# Fitting a nanobody to trans-aconitate 2-methyltransferase

The surface this nanobody covers on trans-aconitate 2-methyltransferase is built mostly from helices and loops, with aromatic and charged side chains lying close together. The structures here are computed, and every binding effect is a prediction, not a measurement.

Target sequence: MNIYNPIDLLFGGMEKLGPGGNVHTLHLLRLLPKQQFRVIVDAGCGVGRQTMVLAKELGTLVHAVDSHEAFLNDLTQRAKEARIEHLVQTHCMDMKDIPDVFQHIDLLWSEGAAYNIGFSNALTIWASAINPDGFAVVSELSWLREQVPNAVREFFQSGYPDMQSIQQNLAVAENAGYRVLTTYTLPKEAWVEGYYDVLEPRAKALIDHPDSSVRDFAVETVKEIEIFRCSEDSYGYVFYVLQRT

Starting nanobody: QVQLVESGGGLVQAGGSLRLSCAASGLTLDDYIVAWFRRAPGKEREFVAAIRSGIGTTYYADSVKGRFTISRDHAKNTVSLQMNSLRPEDTAVYYCAADFDFYLFKLRLAGYYDYWGQGTRVTVSA

Computed backbone of the complex, before any changes:
Amino acid sequence: MNIYNPIDLLFGGMEKLGPGGNVHTLHLLRLLPKQQFRVIVDAGCGVGRQTMVLAKELGTLVHAVDSHEAFLNDLTQRAKEARIEHLVQTHCMDMKDIPDVFQHIDLLWSEGAAYNIGFSNALTIWASAINPDGFAVVSELSWLREQVPNAVREFFQSGYPDMQSIQQNLAVAENAGYRVLTTYTLPKEAWVEGYYDVLEPRAKALIDHPDSSVRDFAVETVKEIEIFRCSEDSYGYVFYVLQRT
Amino acid sequence: QVQLVESGGGLVQAGGSLRLSCAASGLTLDDYIVAWFRRAPGKEREFVAAIRSGIGTTYYADSVKGRFTISRDHAKNTVSLQMNSLRPEDTAVYYCAADFDFYLFKLRLAGYYDYWGQGTRVTVSA
């Protein structure tokens, strides 16, 4: 029986499970032309780091949607501890089903989650639930330049062949019924601080682990970090700040 | 109760074809990443192919590209692996796995998948 969970071994106790941070969520929110919204949905919220930021900053109820009940329970508990439980309502459901439950969304937020149903598909599905002139802020892993080092191109061809350039994703957003207000590329520090700088020593310590699932996880994690270092700014996490037309 | 059940394994001569099927109960595969892994005698499990069942995007190991095709059937809640131009080195037990996971770069790793079938045996004779 395999008793090792490689996700727990590598990511256990980490404060964030991907690139990002509260300062970047706050920056993005300030890029919007208004700061008051009636219906706010956080799609694919995970443990809700950004949910808490949105709720505190906007002072308005945020509907946090995720399919993992354990993540939502964690979020609910943290909102209670912060005494803002009245500003957070969780929904355990698939984020592709948001239009079945929510109508007249004024702000749709999605950090690091749209790829799970596809960036184009997500924007198309969600557009029907967002009010005309309402907003969406959605992140997507994107090519930042045409010239990509061979190792980087090969890595993503095997792991995320659907990855598109910013220009392609702008066209996707426009075709899905949005006007693009701006984009924001997460800086390299958002990938390293509290994420890669914690993961790398952990992964290197697990390279020779007796369980193959743990070894393969560790090896791939080290490879991902090395790809990031040799990337020459060819890819990044880009937030698309959009308005429904 | 979630269950994944593979079928379609068997004995085939080199150059032949087989079609594997993975049927799910207790979950809707359209909401999941579905993958096929295989384990050859004396070897560790290796990734074969995956599909994001909801949007249809597919991923393949280099060793099977151009020979294997993963596809979905929404009505039957199944995912299939069409295996053409089979070789003796394709001999293995083939496993279906499913997961809802946000780690893009890890979908090729068995450790990401929570749900597993029991496996179906494929033997390719020379």

Numbering runs sequentially along each chain, without an antibody scheme. Each round makes one or two swaps in the parent sequence, the best design so far. The CDRs are the nanobody's binding loops.

## Round 1: G111S

Q: The binder's Gly111, in CDR3, grazes the target's Pro6, Ile7, Ser213 and Phe217. What does G111S do?

A: The predicted effect is negative. The variant has no reliable modelled pose, so its contacts cannot tell us why.

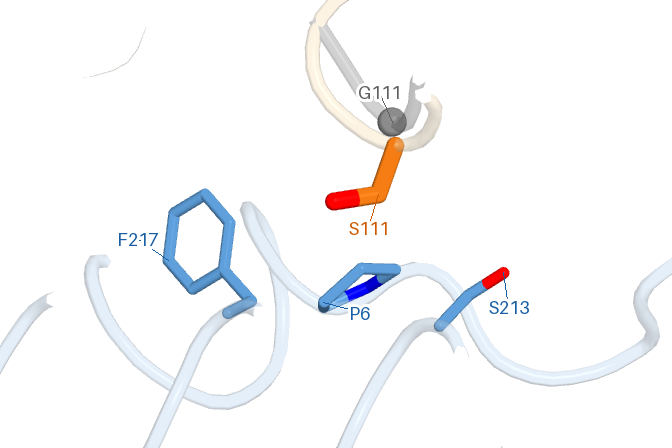
G111S near target Pro6, Ser213 and Phe217, with the old residue gray, the new one orange and the target's residues blue. Throughout, dashed lines are the polar contacts of just the one model drawn; the text counts only contacts that most of the models share.

## Round 2: L104H and G111K

Q: Leu104, also in CDR3, rests against target Tyr115 and Tyr160. What happens when L104H joins G111K at the lightly touching glycine?

A: The modelled interaction gets weaker, again without a trustworthy pose. Polarity beside the tyrosines or bulk at position 111 could be responsible.

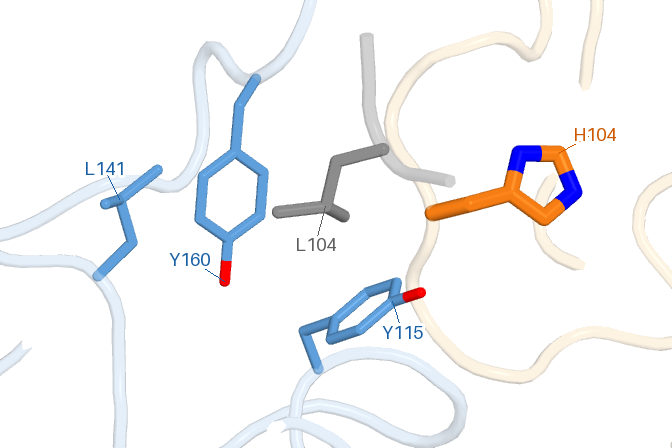
L104H, laid onto the parent's pose, with target Tyr115, Leu141 and Tyr160.

## Round 3: G54F

Q: Gly54, in CDR2, makes no lasting contact with the target. How does G54F fare?

A: The modelled interaction gets much stronger, and the swap enters the parent sequence. Phe54 lies against target Lys96, Ile117, Asn121 and Ile125. Some contacts shift elsewhere, but the likely explanation is that the ring covers a largely nonpolar patch that glycine cannot reach.

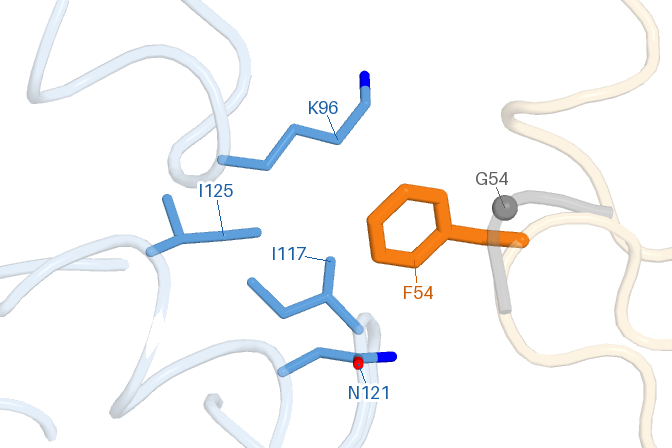
G54F with target Lys96, Ile117, Asn121 and Ile125.

## Round 4: L104F

Q: In this parent, Leu104 touches target Tyr115, Leu141 and Tyr160. What follows from L104F?

A: The swap has a negative predicted effect and is dropped. Phe104 keeps both tyrosines but loses Leu141, and binder Asp101 loses its hydrogen bond to target His68. Accommodating the ring may shift the loop.

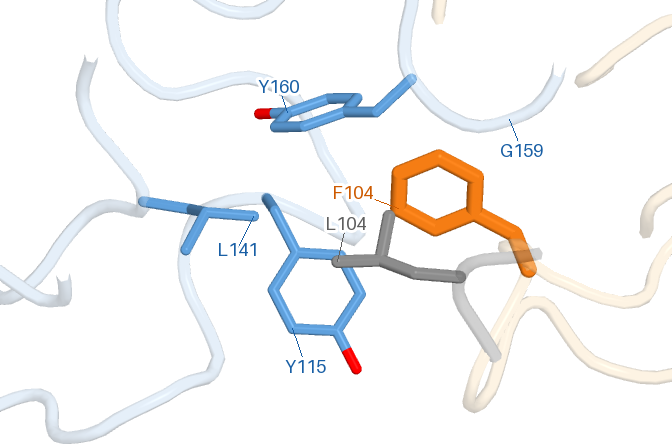
L104F with target Tyr115, Leu141, Gly159 and Tyr160.

## Round 5: Y103Q and L109V

Q: In CDR3, Tyr103 meets target Ile7, while Leu109 lies on target Asp216, Phe217 and Glu220. What about Y103Q with L109V?

A: The pair weakens the modelled interaction. Val109 keeps the same partners, and Gln103 reaches target Phe11 and hydrogen-bonds to the backbone of target Leu17. However, binder Phe102 no longer rests on target Tyr115, so the new contacts may come at their neighbors' expense.

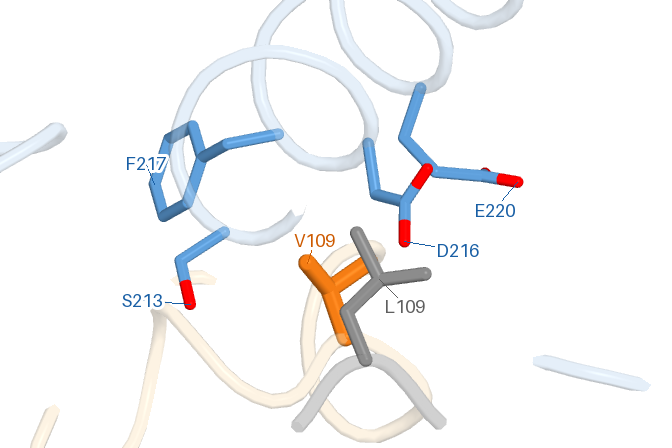
L109V with target Ser213, Asp216, Phe217 and Glu220.

## Round 6: I55N

Q: Ile55, in CDR2, only brushes target Ile117, Gly118, Asn121 and Asp162. What is the effect of I55N?

A: The predicted effect is strongly negative, and no dependable pose emerges. Such light contacts don't explain so large a loss, though isoleucine may help hold the loop beside binder Phe54 in shape.

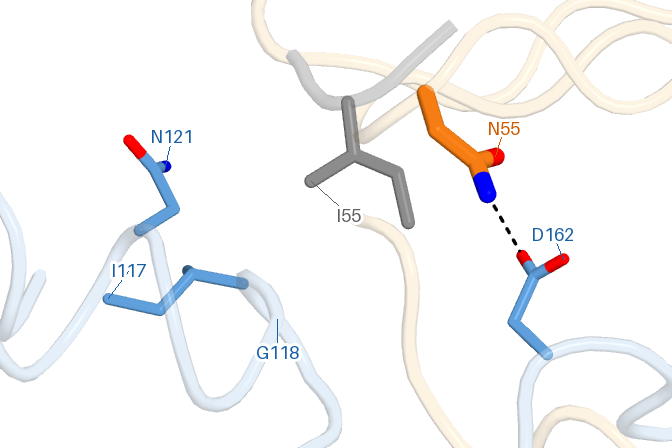
I55N with target Ile117, Gly118, Asn121 and Asp162.

## Round 7: D30E and F100K

Q: Asp30, in CDR1, has no regular target partner, and Phe100, in CDR3, leans on target Ser67 and Asp94. How do D30E and F100K perform?

A: Their predicted effect is positive, and both are carried forward. Lys100 forms a salt bridge with Asp94, while Glu30 remains unengaged. Pairing opposite charges is the plausible reason, although neither swap is tested alone.

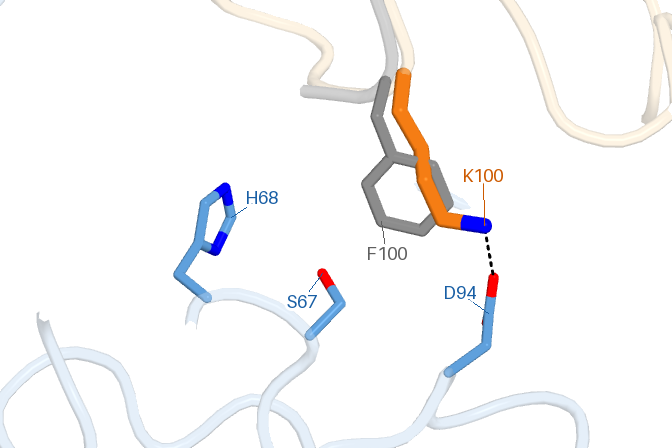
F100K with target Ser67, His68 and Asp94.

## Round 8: G111H

Q: The binder's Gly111 now skims target Ser213 and Phe217. What does G111H bring?

A: It brings a weaker modelled interaction. His111 settles against both residues, but binder Leu104, Phe105 and Leu109 lose contact with target Tyr115, Glu224 and Glu220, respectively. Taken with the earlier rounds, this suggests that the loop needs glycine's small size or backbone freedom.

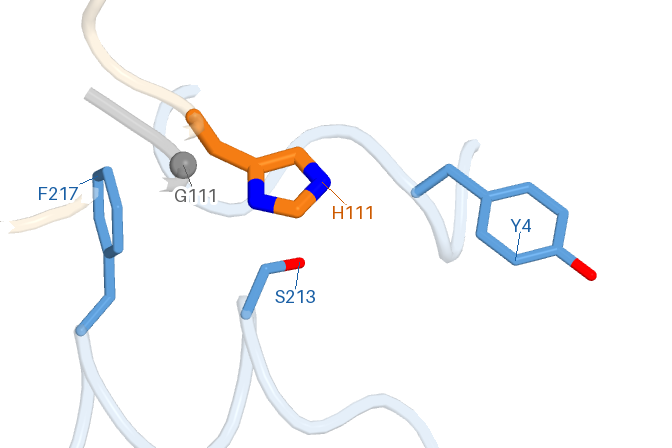
G111H with target Tyr4, Ser213 and Phe217.

## Round 9: Y103I and R108V

Q: Binder Tyr103 touches target Ile7, and Arg108, further along CDR3, hydrogen-bonds to the backbone and side chain of target Ser158. Where do Y103I and R108V lead?

A: The predicted effect is negative, so the parent sequence stands. Ile103 still meets Ile7, but Val108 has no stable partner. Valine's side chain is short and cannot hydrogen-bond, which probably contributes.

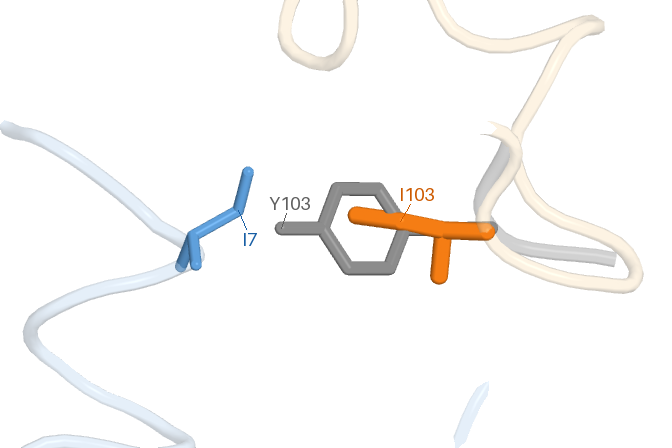
Y103I with target Ile7.

## Round 10: Y59P and L104I

Q: Tyr59, in CDR2, covers target Ser158, Gly159 and Pro161, while binder Leu104 meets target Tyr115 and Tyr160. What comes of Y59P plus L104I?

A: The modelled interaction becomes far weaker. Pro59 makes no consistent contact, Ile104 keeps only Tyr115, and binder Arg52 loses a salt bridge to target Asp162. Both swaps seem to loosen the hold on one target loop, and proline may also strain the binder's backbone.

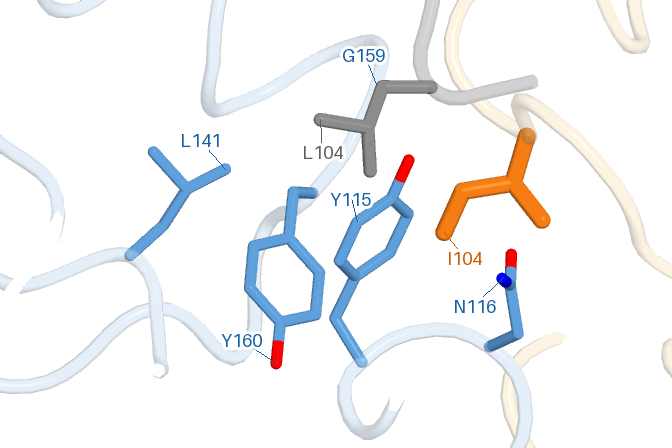
L104I with target Tyr115, Asn116, Leu141, Gly159 and Tyr160.

## Round 11: I55S and F102N

Q: Binder Ile55 lightly touches the region around target Ile117. Phe102, in CDR3, sits against target Tyr115, Asn116 and Tyr160 and hydrogen-bonds to the Asn116 backbone. What do I55S and F102N do together?

A: They have a large negative predicted effect. Ser55 stays marginal, Asn102 trades those partners for a hydrogen bond to target His68, and binder Arg52 loses polar links to Tyr115 and Asp162 on the target. Losing nonpolar bulk at either position could be the cause.

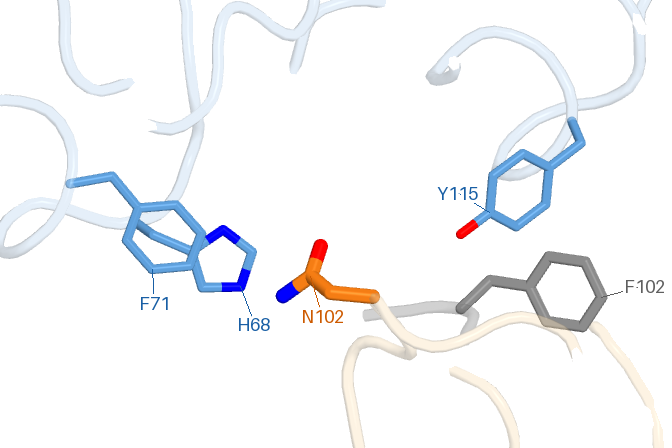
F102N, with the old binder laid onto the new pose, near target His68, Phe71 and Tyr115.

## Round 12: L104F and K106F

Q: Binder Leu104 contacts target Tyr115 and Tyr160, while nearby Lys106 touches target Phe217 and forms a salt bridge with target Glu224. How does L104F fare alongside K106F?

A: The modelled interaction gets stronger, and both swaps join the parent sequence. Phe104 adds target Gly159 to the tyrosines, and Phe106 nestles against target Phe11, Phe217 and Glu220. The salt bridge goes, but binder Tyr103 now hydrogen-bonds to Glu224. Since L104F alone is unfavorable in round 4, the gain may come from aromatic packing at 106 or from the combination.

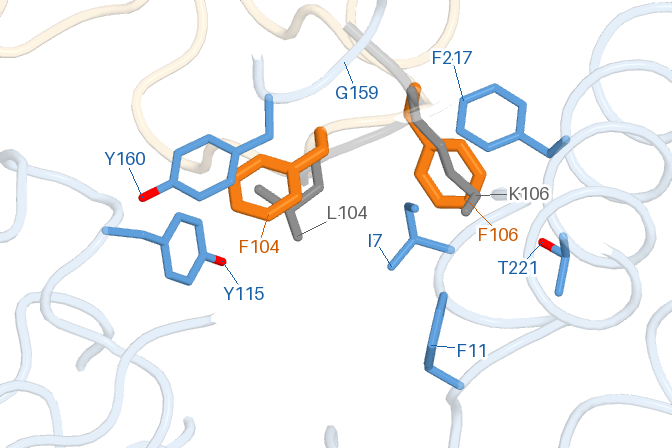
K106F and L104F with target residues including Phe11, Tyr115, Gly159, Tyr160 and Phe217.

## Round 13: F54S and F104H

Q: Binder Phe54 covers target Lys96, Ile117, Asn121 and Ile125, and binder Phe104 meets target Tyr115, Gly159 and Tyr160. What happens with F54S and F104H?

A: The predicted effect is negative. Ser54 makes only glancing contacts. His104 keeps the tyrosines and hydrogen-bonds to the Gly159 backbone, while binder Tyr59 loses its own bond there. Uncovering the patch from round 3 is a likely cost.

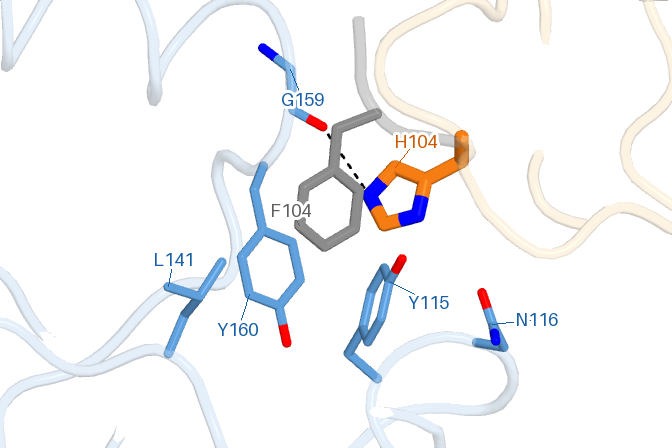
F104H with target Tyr115, Asn116, Leu141, Gly159 and Tyr160.

## Round 14: F54Y and F104K

Q: Starting from the same two rings and their partners, what do F54Y and F104K do?

A: The modelled interaction weakens, and neither is kept. Tyr54 retains the same partners, Lys104 lies along target Tyr115, Leu141 and Tyr160, and binder Tyr59 again loses its hydrogen bond. An unpaired charge in these nonpolar surroundings may be costly, though the added hydroxyl at 54 could also matter.

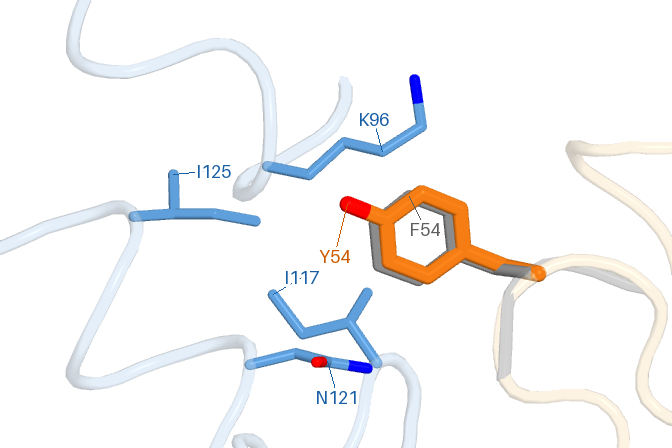
F54Y with target Lys96, Ile117, Asn121 and Ile125.

## What this target wants

The best design comes from round 12 and carries D30E, G54F, F100K, L104F and K106F. Its predicted interaction is far stronger than that of the starting nanobody, and its interface is modelled with confidence.

Final nanobody: QVQLVESGGGLVQAGGSLRLSCAASGLTLEDYIVAWFRRAPGKEREFVAAIRSFIGTTYYADSVKGRFTISRDHAKNTVSLQMNSLRPEDTAVYYCAADKDFYFFFLRLAGYYDYWGQGTRVTVSA

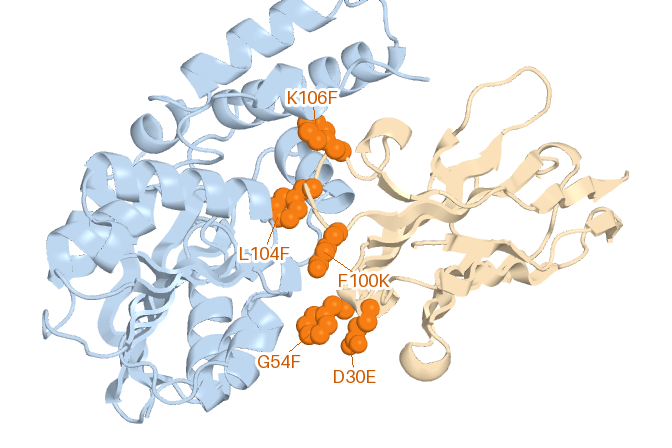
The final complex, with the target pale blue, the binder pale orange and side chains that differ from the start as orange spheres.

In CDR2, the predictions favor phenylalanine at 54 over the patch around target Ile117, isoleucine beside it at 55, and tyrosine at 59 along the target's Ser158 to Pro161 loop.

In CDR3, they favor an aromatic run from 102 to 106 that reaches target Phe11, Tyr115, Phe155, Phe156, Tyr160 and Phe217, with Phe104 supported only alongside Phe106. Arginine at 108 supplies hydrogen bonding to target Ser158. Lysine at 100 appears useful near target Asp94, although that salt bridge is not among the final model's contacts.

The predictions argue against adding a side chain at binder position 111 or a polar one at 55. With less certainty, because the swaps come in pairs, they also disfavor proline at 59, valine at 108, and polar or charged replacements from 102 to 104.